Client: What is the target, and where is the site?

Consultant: It is methylaspartate mutase from Marinobacter, possibly just one domain. The site is a largely hydrophobic stretch of helix and the loop leading into it.

Client: The target sequence is: MKKTCSKTVILGVAESDAHVVANKLIEARLEASGYEVVNLGACTPLSEFGQAYENHPESVAILIGTLNGHALQDLSDLLWMKQKFAVNCPVIVGGKLGLSPGKAQRVGQTLLNRGVDALINDIEDVLSYIQQGQYGLAKTG

The starting design, a 69-residue minibinder, is: MTEKQKEQVLKLLETLIEYAKKGKKSPLELEAFKIAYELIKEGDNVEAVVEELAEYSEDFAEEVKKVLN

Modelled complex:
């Protein structure tokens, strides 16, 4: 079987967020790096991210964009989604978490407490994070 | 948004894309303009795409107001 070197990534923008340009920009950068992108588009509820993972369990990451300031609402059930769909890859969230740096920091900490594995706004850092995770077994073993 | 307004927005984007290719805008802006162009041309969620692009580019935001007003 050829999926032992998976480069599949699930990508979408959170449920209340219609930032389709940002969604397509991230997809293009991932594809340029050789990833196979399952792009769910904008306005994607958490259940659809979970369903996509169920359909693509080889996925190495779930990337969720959130740019409209409603991350806490859109991602409130993230831990439940991860449990229900047995998500075993990192869930990475990026974008604009609040209108001020202080609010963005508080929102970010809440999201980390609720199941986000990494908060990363720079796509190059997302790519590095995913690659490190694919070889990160050496760090624990 | 009318078909005429849509055509005018597409022509504005063609101009901004050409400026960006000449190095007058960042590479990220160039890609955003190209993506927005194709999305608007396809006709789905045109108003949302225009609103989003205006968040990324002050030049686009200022010029598109002239088209839509």
């Amino acid at each position: 079987m050829k999926k032992t070197c998976s480069k599949t990534v699930i990508l979408g923008v959170a449920e209340s967020d219609a930032h389709v340009v940002a969604n397509k920009l991230i997809e293009a950068r991932l594809e340029a790096s050789g990833y196979e992108v399952v792009n769910l588009g904008a306005c994607t509820p958490l259940s659809e991210f979970g369903q996509a993972y169920e359909n693509h369990p080889e996925s190495v990451a779930i990337l969720i964009g959130t740019l409209n300031g409603h991350a806490l609402q859109d991602l409130s059930d993230l831990l439940w989604m991860k449990q229900k769909f047995a998500v075993n890859c990192p869930v990475i969230v990026g974008g604009k978490l609040g209108l001020s740096p202080g609010k963005a920091q508080r929102v970010g900490q809440t999201l980390l407490n609720r199941g986000v594995d990494a908060l990363i706004n720079d796509i190059e850092d997302v790519l590095s994070y995913i690659q490190q995770g694919q070889y990160g077994l050496a760090k624990t073993g | 948004m009318t078909e005429k307004q849509k055509e005018q927005v597409l022509k504005l984007l063609e101009t901004l894309i050409e400026y960006a290719k000449k190095g007058k805008k960042s590479p990220l802006e160039l890609e955003a303009f190209k993506i927005a162009y194709e999305l608007i041309k396809e006709g789905d969620n045109v108003e949302a795409v225009v609103e989003e692009l205006a968040e990324y580019s002050e030049d686009f935001a200022e010029e598109v107001k002239k088209v839509l007003n």

Consultant: All structures and binding outcomes here come from computation, not measurement.

Client: The first candidate changes the binder's threonine 15 to valine and isoleucine 35 to valine. Thr15 has no stable target contact, while Ile35 rests against target Val21, Lys24 and Leu25.

Consultant: It ranks worse than the starting design, which stays the best design so far. No reliable pose emerges. Shortening Ile35 may loosen the hydrophobic packing, though either substitution could be responsible.

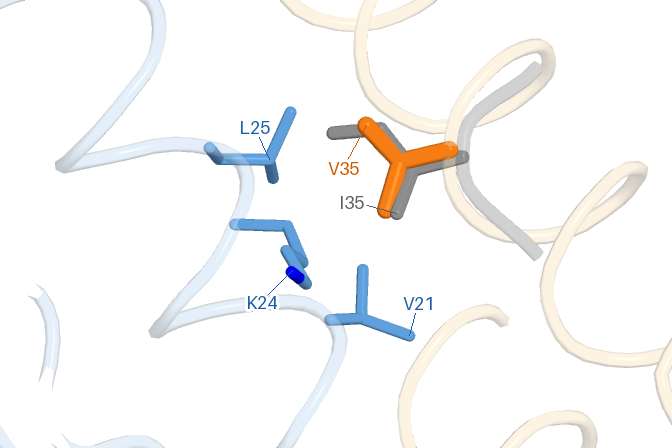
Isoleucine 35 to valine beside target Val21, Lys24 and Leu25, with the old side chain gray, the new one orange and the target's residues blue. Each close-up shows one of several predicted models, with close polar atoms joined by dashes; the discussion ignores those that don't recur across predictions.

Client: What about valine 49 to leucine with glutamate 52 to valine? Val49 grazes target Val20 and Val21. Glu52 lies against target His19 and Val21 and hydrogen-bonds to the backbone of Val20, Val21 and Ala22.

Consultant: Computed binding goes down, and the placement is uncertain. Glu52 appears to cap the start of the target helix, where backbone NH groups need partners. Valine cannot do that.

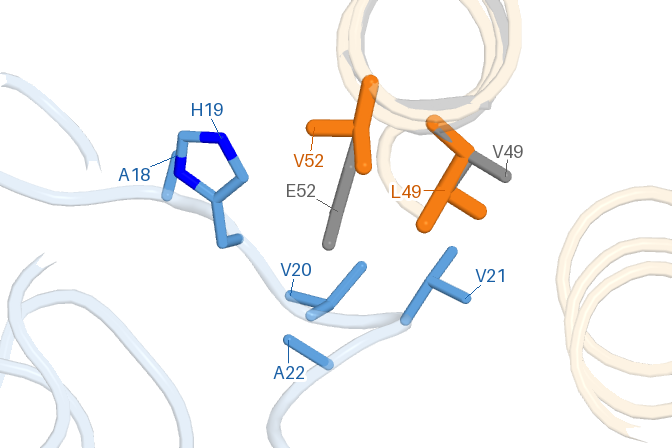
Glutamate 52 to valine and valine 49 to leucine, overlaid on the earlier pose near target Ala18 through Ala22.

Client: And alanine 32 to glycine with glutamate 52 to proline? Ala32 brushes target Val21 and Leu25, and Glu52 holds that backbone.

Consultant: This ranks far worse, with no dependable pose. Proline offers no side-chain hydrogen bonds, and both new residues could destabilize the binder's helices.

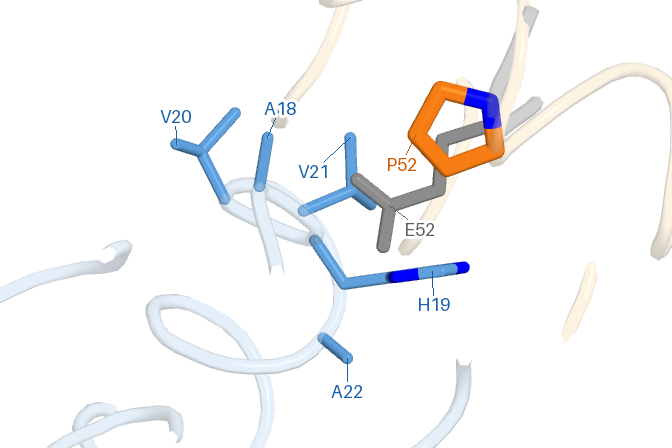
Glutamate 52 to proline, overlaid on the earlier pose near target Ala18 through Ala22.

Client: Suppose the same two positions as before change differently: valine 49 to arginine, at the edge of target Val20 and Val21, and the capping glutamate 52 to methionine?

Consultant: The modelled interaction gets much weaker, and the pose is unresolved. Methionine has reach but no carboxylate, and arginine may suit those hydrophobic valines poorly.

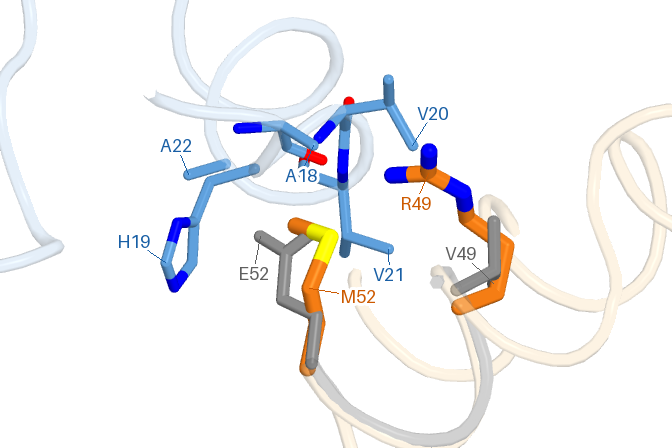
Glutamate 52 to methionine and valine 49 to arginine, overlaid on the earlier pose near target Ala18 through Ala22.

Client: How about glutamine 8 to alanine and glutamate 31 to alanine? Gln8 has no lasting target contact, and Glu31 skims target Leu25.

Consultant: The ranking is essentially unchanged, so neither is kept. Ala8 stays off the interface and Ala31 still skims Leu25, suggesting that neither original side chain matters much.

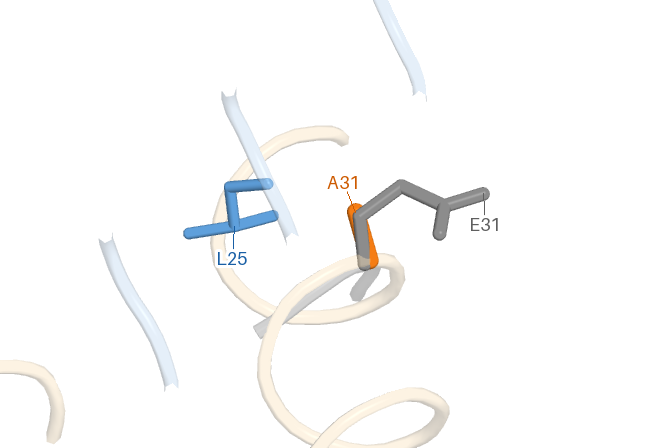
Glutamate 31 to alanine beside target Leu25.

Client: Now pair glutamate 31 to alanine, by target Leu25, with phenylalanine 60 to tryptophan. Phe60 does not engage the target.

Consultant: This comes out ahead in the prediction and becomes the best design so far, with both substitutions. Ala31 remains marginal and Trp60 makes no steady contact, but binder Tyr56 now also meets target Leu25. Tryptophan may reposition it, although that substitution is never tested alone.

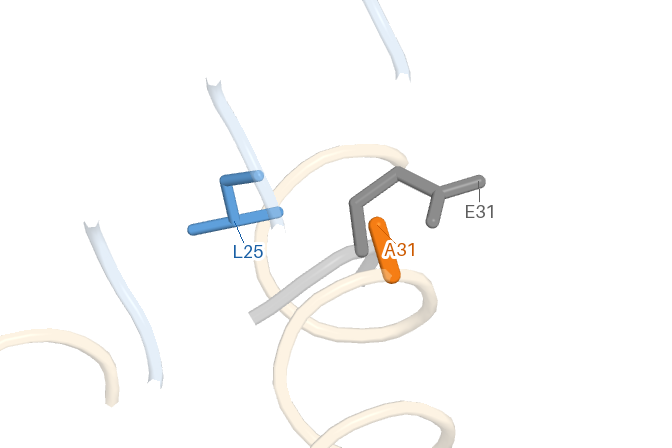
Glutamate 31 to alanine next to target Leu25.

Client: What of leucine 39 to methionine and tyrosine 56 to glutamate? Leu39 touches target Val20, and Tyr56 covers target Val21 and Leu25.

Consultant: It underperforms badly in silico, without a credible pose. Replacing an aromatic ring with a charge probably disrupts hydrophobic packing, but methionine's share is unknown.

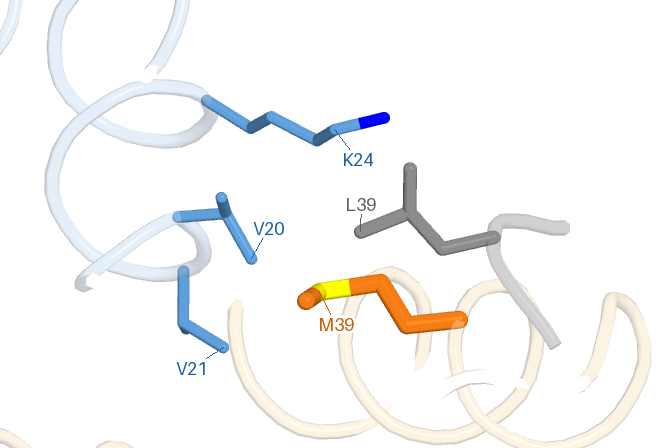
Leucine 39 to methionine near target Val20, Val21 and Lys24.

Client: And alanine 48 to asparagine alone? Ala48 only just reaches target Ala18.

Consultant: Computed binding goes up, making this the best design so far. Asn48 hydrogen-bonds to the backbone of Ala18, and binder Leu39 extends its packing to target Val21 and Lys24. The amide seems to secure the loop and seat the binder more snugly.

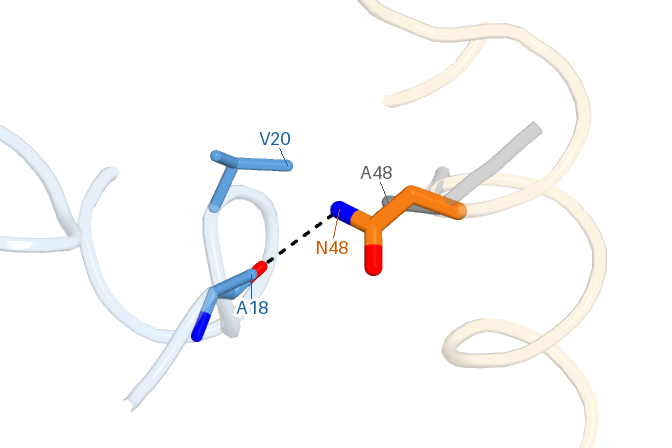
Alanine 48 to asparagine beside target Ala18 and Val20.

Client: What does glutamate 52 to arginine do, given Glu52's bonds to the backbone of target Val20 through Ala22?

Consultant: It ranks far worse and has no trustworthy pose. This substitution stands alone, so position 52 itself matters. A positive hydrogen-bond donor is presumably a poor partner for backbone NH groups.

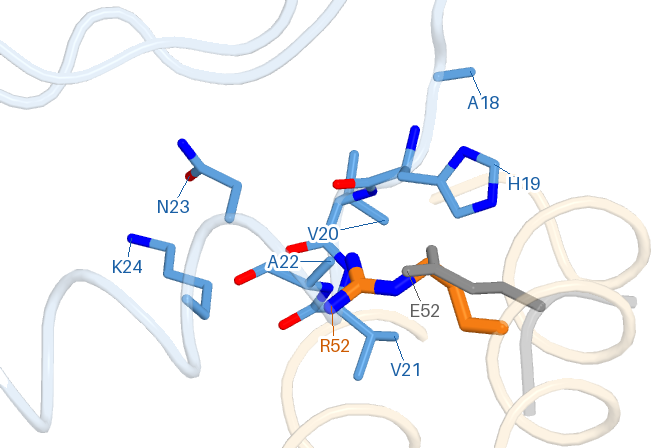
Glutamate 52 to arginine, overlaid on the earlier pose near target Ala18 through Lys24.

Client: Consider leucine 16 to phenylalanine with aspartate 44 to glutamate. Leu16 has no regular target contact, and Asp44, in a binder loop, grazes target Val20.

Consultant: The pair outperforms in silico, and both enter the best design so far. Glu44 now sits against Val20, plausibly thanks to its extra methylene. Phe16 stays off the target but could help internally, so the credit cannot be divided.

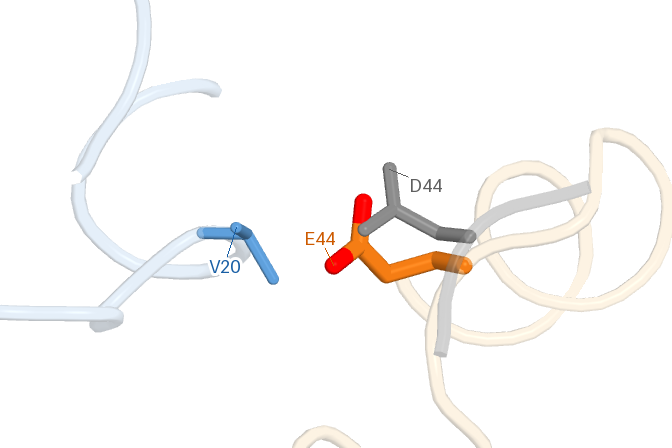
Aspartate 44 to glutamate beside target Val20.

Client: What about valine 64 to isoleucine? Val64, in the binder's fourth helix, has no steady target contact.

Consultant: The modelled interaction gets much weaker. Ile64 has no such contact either, so the interface offers no explanation. Crowding within the binder is one possibility.

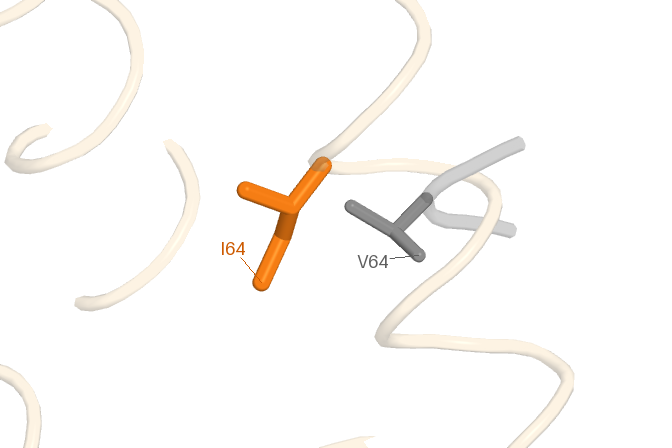
Valine 64 to isoleucine, with no target residue close enough to draw.

Client: And leucine 39 to alanine with glutamate 55 to arginine? Leu39 nestles against target Val20, Val21 and Lys24, while Glu55 hydrogen-bonds to target His19.

Consultant: That falls far behind in the prediction. Ala39 loses hold of the target, Arg55 merely brushes target His19 and Leu67, and binder Asn48 loses its backbone bond. Lost packing and lost hydrogen bonds may both contribute.

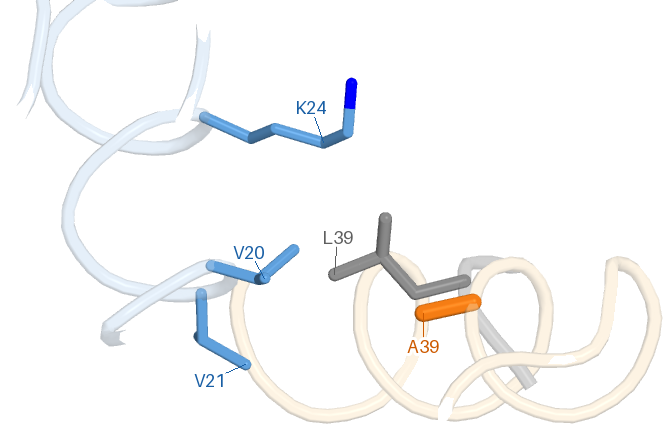
Leucine 39 to alanine near target Val20, Val21 and Lys24.

Client: How does alanine 61 to glutamate fare? Ala61 lies outside the interface.

Consultant: Computed binding stays about level, and it is not adopted. Glu61 also stays clear of the target, so the position apparently tolerates a charge.

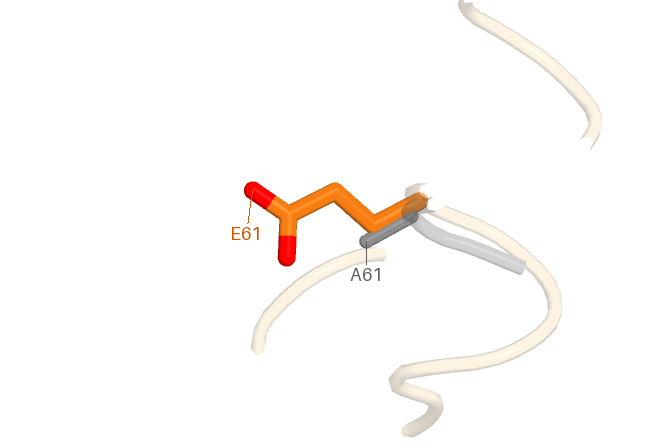
Alanine 61 to glutamate, with no target residue near enough to show.

Client: And alanine 36 to glycine, where Ala36 lightly touches target Val21?

Consultant: It ranks about the same and is not carried forward. Gly36 keeps the faint contact, and binder Leu53 now meets Val21, perhaps compensating for the missing methyl group.

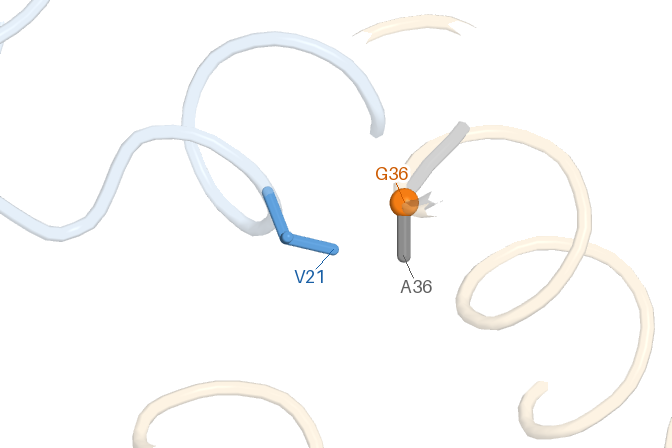
Alanine 36 to glycine beside target Val21.

Client: Take glutamate 44 to tyrosine with tyrosine 56 to isoleucine. Glu44 contacts target Val20, and Tyr56 spans target Val21 and Leu25.

Consultant: Computed binding goes down sharply. Tyr44 still meets Val20, but Ile56 scarcely reaches Val21 and Leu25, and binder Asn48's backbone bond disappears. Hydrophobicity at 56 may be insufficient without the ring's reach, though Tyr44 could share the blame.

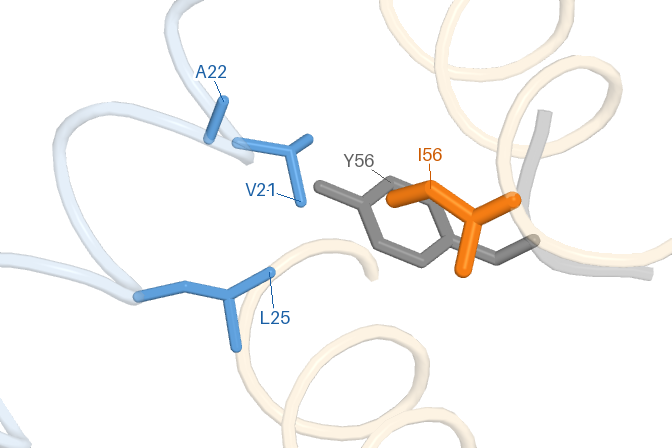
Tyrosine 56 to isoleucine near target Val21, Ala22 and Leu25.

Client: What about glutamate 44 to arginine, at target Val20, with glutamate 52 to aspartate, at the helix cap?

Consultant: It ranks far worse, and no convincing pose appears. Aspartate keeps the charge but may be too short to reach the backbone. The accompanying charge reversal at 44 prevents a firm conclusion.

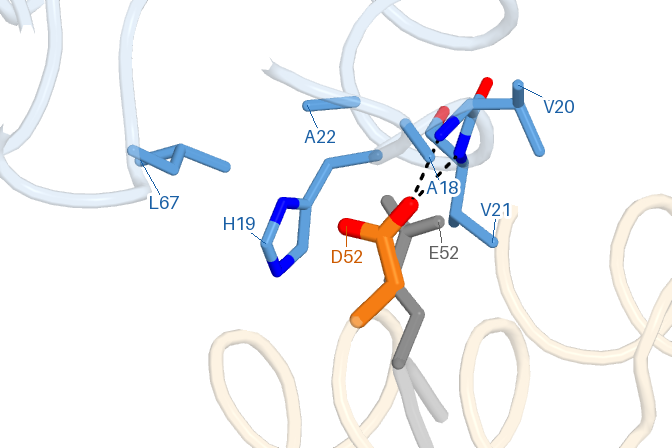
Glutamate 52 to aspartate near target Ala18 through Ala22 and Leu67.

Client: And glutamate 44 to arginine with asparagine 48 to phenylalanine? The old residues contact target Val20 and the backbone of target Ala18, respectively.

Consultant: They underperform by a wide margin in silico. Arg44 leaves Val20, while Phe48 lies against Ala18 without the hydrogen bond. That packing apparently cannot replace the lost interactions.

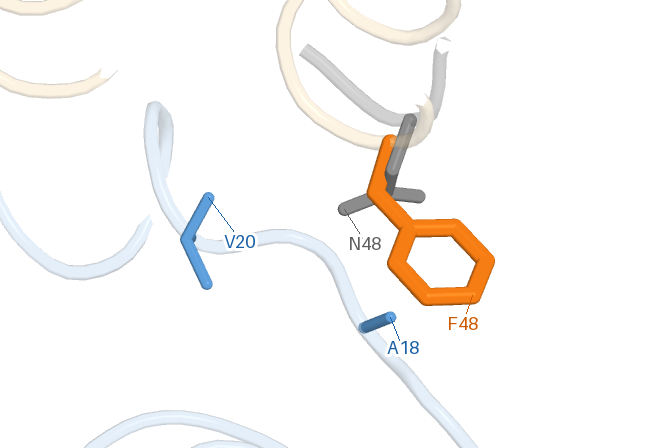
Asparagine 48 to phenylalanine beside target Ala18 and Val20.

Client: What happens with alanine 36 to glycine plus glutamate 52 to valine? Ala36 grazes target Val21, and Glu52 bonds to the target backbone there.

Consultant: The modelled interaction gets far weaker, with no settled pose. Since Gly36 alone makes little difference, losing Glu52 is the likely cause.

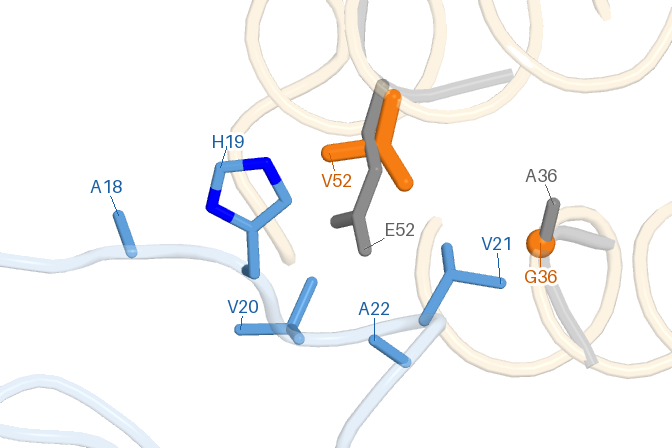
Glutamate 52 to valine and alanine 36 to glycine, overlaid on the earlier pose near target Ala18 through Ala22.

Client: Which design is best overall?

Consultant: The one combining leucine 16 to phenylalanine, glutamate 31 to alanine, aspartate 44 to glutamate, alanine 48 to asparagine and phenylalanine 60 to tryptophan. It ranks far better than the start, with a confidently predicted interface.

Its sequence is: MTEKQKEQVLKLLETFIEYAKKGKKSPLELAAFKIAYELIKEGENVENVVEELAEYSEDWAEEVKKVLN

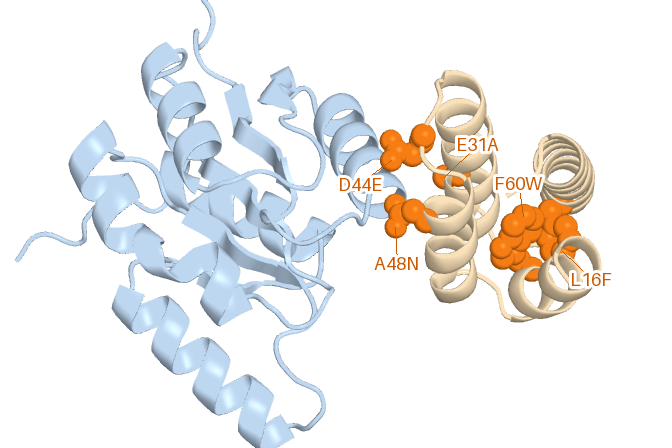
The final complex, with the target pale blue, the binder pale orange and side chains that differ from the start as orange spheres.

Client: So what does this target want from a binder?

Consultant: The predictions favor hydrogen bonds at the start of the target helix and hydrophobic cover along it. Binder Glu52 appears central, bonding to the backbone of target Val20, Val21 and Ala22, and every candidate replacing it ranks worse. Beside it, a binder amide at 48 bonds to target Ala18, and a carboxylate at 55 to target His19.

For packing, they favor the binder's aliphatic Leu28, Ile35 and Leu39 and aromatic Tyr56 across target Val20, Val21, Lys24 and Leu25, with binder Glu44 reaching Val20. They argue against shrinking those side chains or putting arginine in place of the interface glutamates, although most of that evidence comes from paired substitutions. Even away from the target, they disfavor enlarging binder Val64 to isoleucine.